User: How does this starting minibinder sit on its target, an S26 family signal peptidase from Croceicoccus sp. YJ47?

Target: MAGMVAAATLASVAFPLSRLFVWNATASVPIGLYSIGAKTAIQIGDRVAIEPSSRLQRYLASRGYLPAGIPLIKEVAALGGDTVCRHDLLITINGTAAGAARRLDSLGRELPVWEGCRTIAADELFAMNTRVPGSFDGRYFGPVARADVIGRARPVWTDEAGNGNYVLLASLADFPIPNVTEGDAQ

Starting design: MDEDFEFDEEKFEEYQRAMREFQDRLEELVERSSGSDSDEFLRELEEIAEEMLSFFEDSGFFRIFQRLQ

Expert: Its first helix lies against target Phe21 and Leu33, its second covers target Trp23, Val156 and Trp157, and its third reaches target loop residues Ala25, Ile31 and Pro67. The interface is largely hydrophobic. All structures and outcomes here are computed, not measured. Each variant is compared with the template, the best design so far.

User: Does the Asp39Asn variant bind more tightly than the starting design?

Expert: No, it is predicted to bind less tightly. Binder Asp39, in the second helix, only grazes target Asp184. Asparagine removes the charge while keeping the size, but the variant cannot be placed reliably, so the cause is unclear.

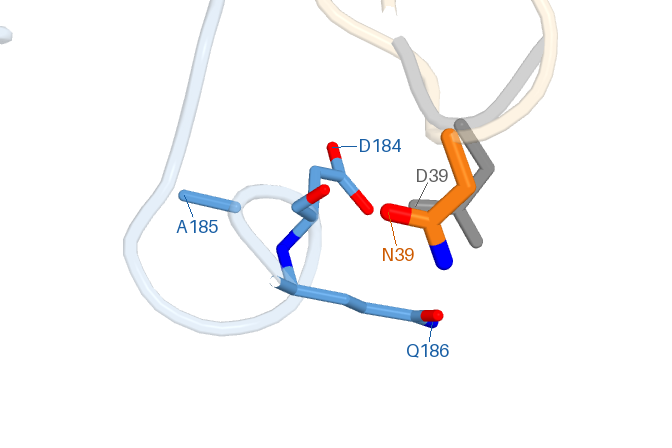
Asp39Asn is overlaid on the earlier pose, with the old side chain gray, the new one orange, and target Asp184, Ala185 and Gln186 blue. These views use one predicted model apiece and draw its polar contacts as dashes; the text goes by what most predictions agree on, which may be fewer bonds.

User: Is the binder worse after Glu50Ile?

Expert: Yes, its predicted binding is worse. Binder Glu50, in the second helix, rests against target Trp157. No dependable binding position emerges with isoleucine, whose shorter, branched side chain may follow that ring less well.

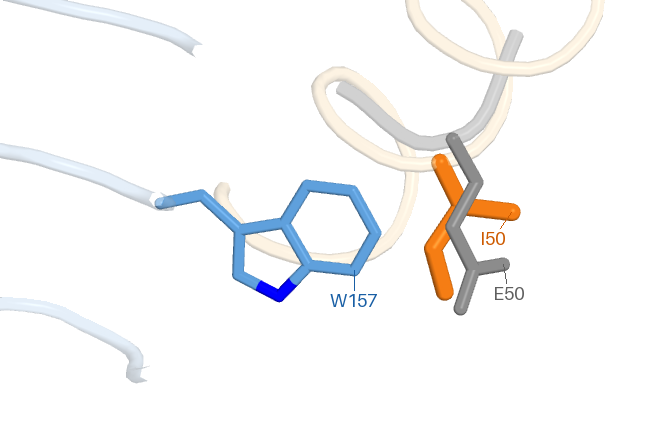
Glu50Ile is shown beside target Trp157.

User: Is combining Met1Val, Tyr15Ile, Ser34Leu and Phe62Met an improvement or a regression?

Expert: A predicted regression. In the template, binder Tyr15 touches target Ile70, and binder Phe62 meets target Trp23, Ala25 and Ile31; the two loop positions make no lasting contact. Losing two aromatic rings could explain the variant's uncertain placement, but no substitution is isolated.

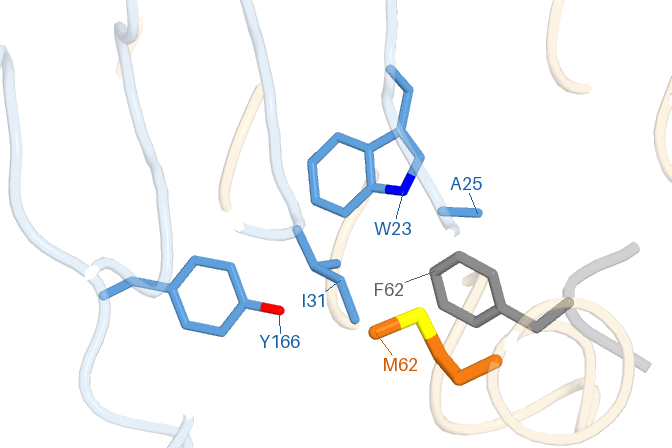
Phe62Met is shown with target Trp23, Ala25, Ile31 and Tyr166.

User: Is the variant with Gln23Leu, Gly35Asp, Asp39Glu and Glu46Ala worth pursuing?

Expert: No, it is expected to bind worse. Binder Gln23 hydrogen-bonds to the backbone of target Arg19 and Phe21, and binder Glu46 to target Trp157, while the other two positions hardly engage. Leucine and alanine side chains cannot form those bonds, which may contribute, though the variant has no trustworthy pose.

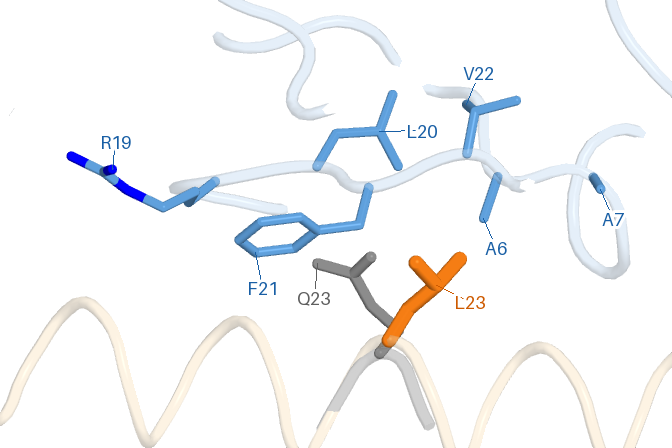
Gln23Leu is overlaid on the earlier pose near target Arg19, Leu20 and Phe21.

User: Does Met19Leu tighten binding?

Expert: No, modelled binding weakens. Binder Met19, in the first helix, just brushes target Ala7. The variant finds no convincing fit, and so faint a contact does not explain why.

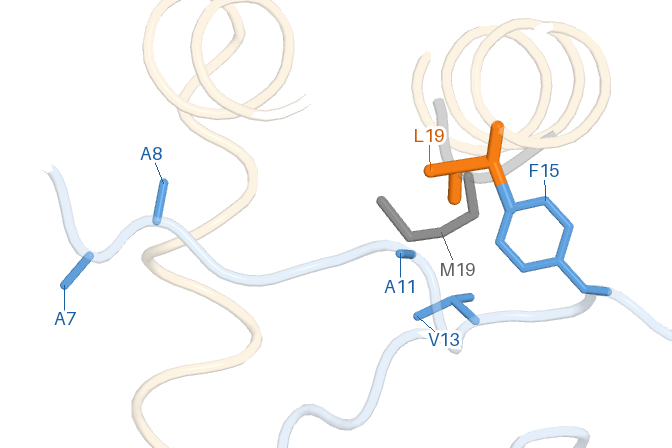
Met19Leu is shown with target Ala7, Ala8, Ala11, Val13 and Phe15.

User: Does Glu6Gly make it a worse binder?

Expert: No, it is predicted to bind better, and becomes the template. Neither residue at this loop position holds a target contact, but the binder shifts. Its Glu27 gains contact with target Leu17 and a hydrogen bond to the backbone of target Ser18, while its Gln23 releases target Arg19 and Leu20. Glycine's flexibility or the lost charge may help indirectly.

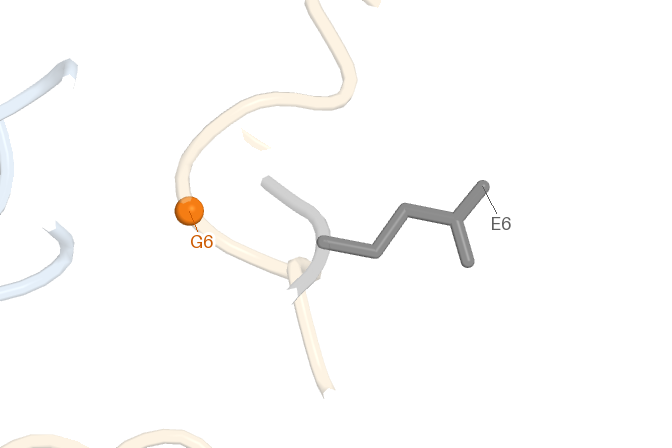
Glu6Gly is shown with the old binder laid onto the new pose and no target residue close enough to draw.

User: Are Gln23Leu, Gly35Val, Glu50Val and Leu68Trp together a step forward or back?

Expert: A large step back in predicted binding. In the template, binder Gln23 bonds to the backbone of target Phe21, binder Glu50 meets target Trp157, and binder Leu68 touches target Gly64, Tyr65 and Leu107. With three contact sites altered and the resulting placement uncertain, no single substitution can be blamed.

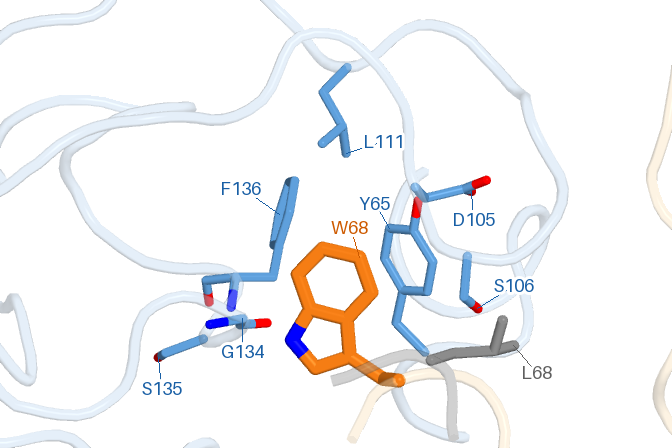
Leu68Trp is shown near target Tyr65, Asp105, Leu111 and Phe136.

User: Is Leu68Phe worth pursuing?

Expert: Yes, computed binding improves, and it joins the template. Phe68, near the binder's end, keeps leucine's contact with target Tyr65 and reaches target Thr26, Leu60, Leu66, Leu72 and Phe136. Its backbone also hydrogen-bonds to that of target Ala27. The flat, nonpolar ring plausibly fills this hydrophobic pocket better. Elsewhere, binder Glu27 trades target Leu17 and Ser18 for Leu20.

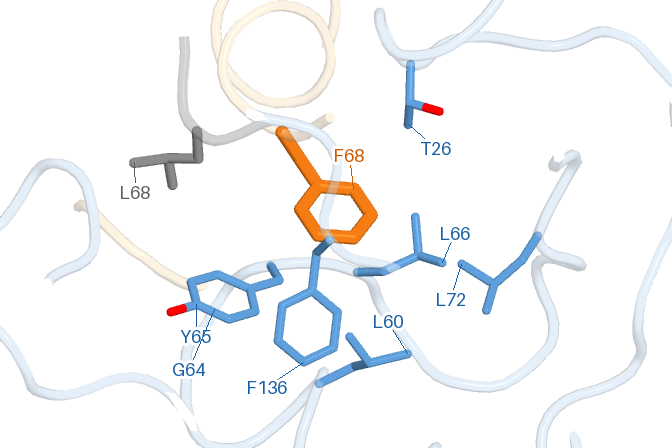
Leu68Phe is shown among target Thr26, Leu60, Tyr65, Leu66, Leu72 and Phe136.

User: Does the Gln69Arg variant hold the target more tightly?

Expert: No, less tightly in the prediction. The binder's terminal Gln69 touches target Ala27, Ser28 and Gly134, and its backbone hydrogen-bonds to target Ser28 and Lys74. Arginine retains only the Gly134 contact, perhaps because a longer, positive side chain sits poorly near that lysine.

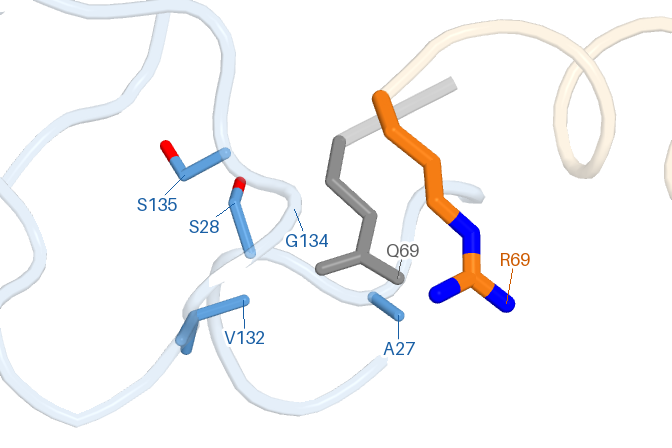
Gln69Arg is shown near target Ala27, Ser28 and Gly134.

User: Is binding worse after Leu45Phe?

Expert: Yes, it is predicted to be far worse. Binder Leu45, in the second helix, nestles against target Val156 and Leu168. Phenylalanine may be too bulky there, although no reliable structure of the complex confirms this.

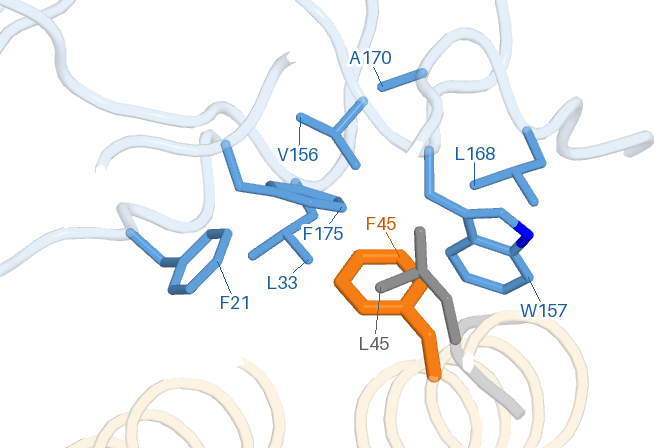
Leu45Phe is shown near target Phe21, Leu33, Val156 and Leu168.

User: Is the variant with Met19Asn, Ser33Arg, Glu46Gln and Met52Phe an improvement or a regression?

Expert: A predicted improvement, and all four enter the template. Binder residue 19 moves from target Trp23 to Ile70. The longer binder Arg33, in a loop, keeps target Leu172 and adds Ile177. Binder Gln46 stays against target Trp157 without the hydrogen bond, and binder Phe52 keeps target Trp23 but loses Leu33. The binder's Phe12 and Gln16 also gain contacts along the target loop from Gly64 to Pro67. That added loop coverage may help, but the credit belongs to the set.

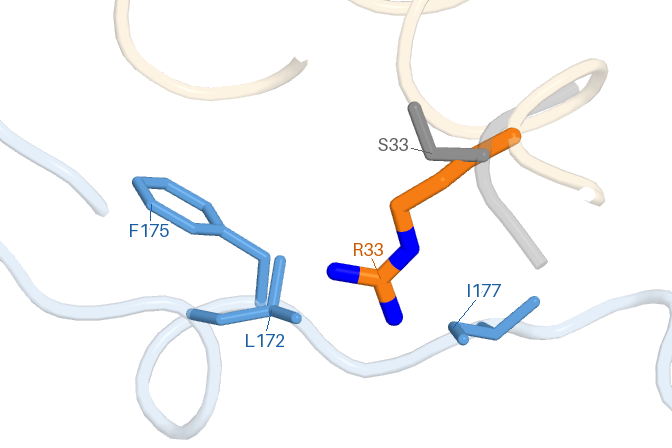
Ser33Arg is shown with target Leu172, Phe175 and Ile177, the old binder laid onto the new pose.

User: Is it worth pursuing Glu50Arg, Phe52Tyr, Leu53Phe and Phe68Tyr together?

Expert: No, expected binding is much worse. The substituted residues keep their partners, with binder Tyr52 adding target Leu33 and binder Tyr68 adding target Asp105 and Leu111. However, the pose shifts: binder Phe5 loses target Leu107, and binder Phe12 loses target Gly64 and Leu66. The larger side chains may displace the binder, so added contacts need not mean a better fit.

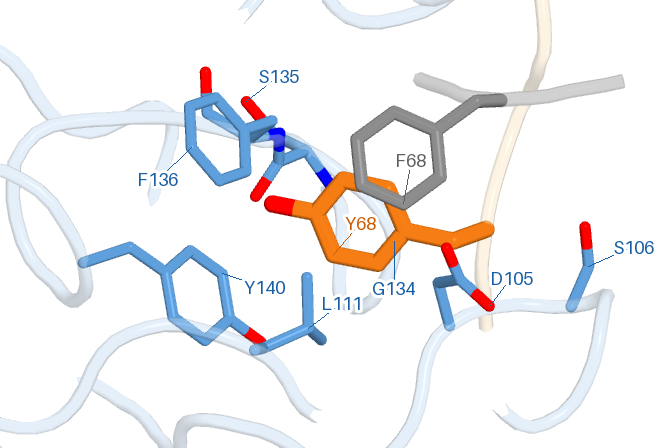
Phe68Tyr is shown near target Asp105, Leu111 and Phe136.

User: Does Gln16Leu give tighter binding?

Expert: No, predicted binding is about as tight, and the template stays. Binder Gln16, in the first helix, touches target Pro67 and hydrogen-bonds to the backbone of target Ala68. Leucine keeps Pro67 and swaps the bond for contact with target Ile70, which binder Asn19 loses. The gains and losses appear to cancel.

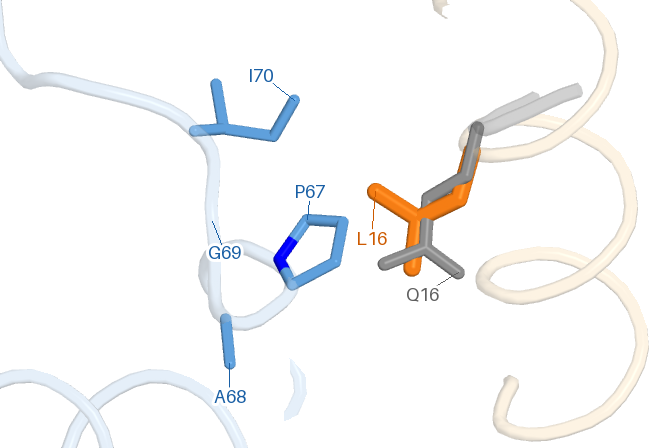
Gln16Leu is shown beside target Pro67, Ala68, Gly69 and Ile70.

User: Is the binder worse with Tyr15Glu, Leu45Ile, Phe62Ile and Phe68Tyr?

Expert: Yes, far worse by the predictions. Binder positions 15 and 62 lose target Ile70 and Ile31 respectively, binder Ile45 only skims the patch leucine covers, and binder Tyr68 keeps target Tyr65 but loses Phe136. The pose shifts too. Thinner hydrophobic packing at several sites is a likely cause.

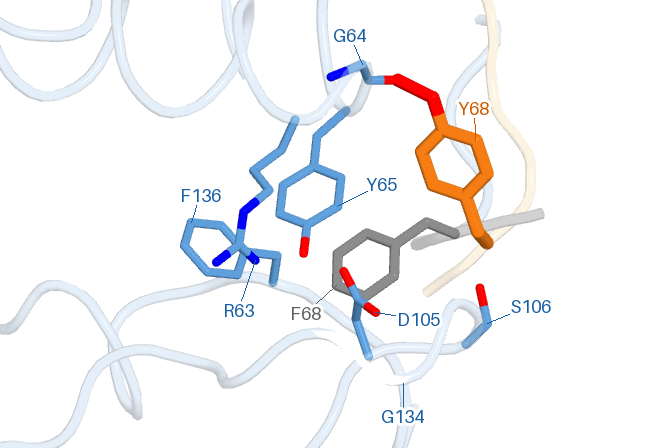
Phe68Tyr is shown near target Gly64, Tyr65, Asp105 and Phe136.

User: On the current template, is Leu45Phe an improvement or a regression?

Expert: A large predicted regression. Phenylalanine touches the same target residues as leucine, namely Phe21, Leu33, Val156 and Phe175. Nearby, though, binder Leu42 loses target Ser171 and binder Gln46 loses target Trp157. Its poor showing on both templates suggests that the ring crowds a site suited to leucine.

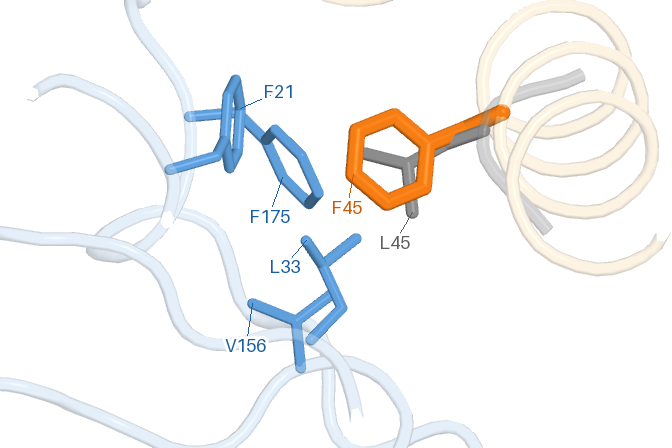
Leu45Phe is shown among target Phe21, Leu33, Val156 and Phe175.

User: Is Gln46Trp worth pursuing?

Expert: No, modelled binding is far worse. Binder Gln46 lies against target Trp157, as glutamate does in earlier templates. Tryptophan leaves the binder without a well-defined position, possibly because a second large ring has no room there.

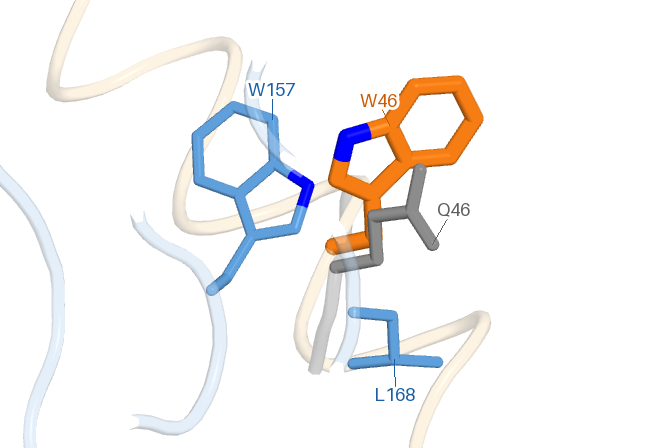
Gln46Trp is overlaid on the earlier pose beside target Trp157 and Leu168.

User: Which design is best overall, and what does this target want from a binder?

Expert: The best carries Glu6Gly, Met19Asn, Ser33Arg, Glu46Gln, Met52Phe and Leu68Phe. It is predicted to bind far better than the start, with a confidently modelled interface.

Its sequence is: MDEDFGFDEEKFEEYQRANREFQDRLEELVERRSGSDSDEFLRELQEIAEEFLSFFEDSGFFRIFQRFQ

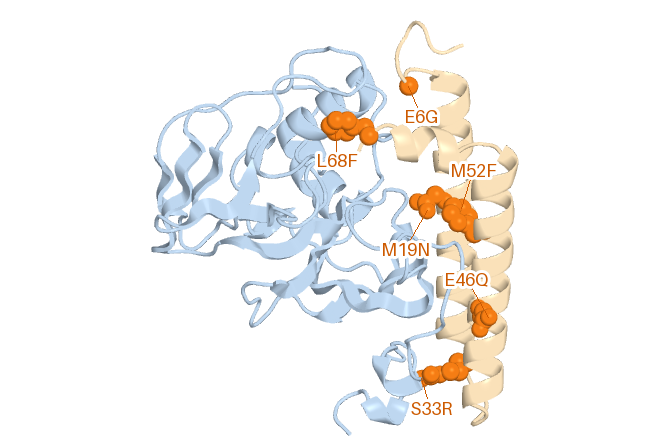
The final complex shows the target in pale blue and the binder in pale orange, with side chains that differ from the start as orange spheres.

The predictions favor a hydrophobic face over the target's strand residues Phe21, Trp23, Leu33, Val156 and Trp157, supplied by binder Phe22, Leu26, Leu45, Phe52 and Leu53. Beside target Trp157 they favor slender, flexible polar side chains, as in binder Gln46 and Glu50. Against the target's loops, they favor phenylalanine at binder position 68, which ends up against target Tyr65 and Phe136, and glutamine at 69. Binder Phe12, Tyr15, Phe62 and Phe65 add aromatic contacts, and binder Gln23 bonds to the target backbone, though none of these is tested alone. Glycine is favored at binder position 6, while position 16 accepts glutamine or leucine.

The single substitutions predicted to hurt are Leu45Phe and Gln46Trp most severely, along with Glu50Ile, Gln69Arg and, for unclear reasons, Asp39Asn and Met19Leu. Tyrosine or tryptophan at binder position 68 and leucine at 23 also warrant caution, but the evidence against them comes only from combinations.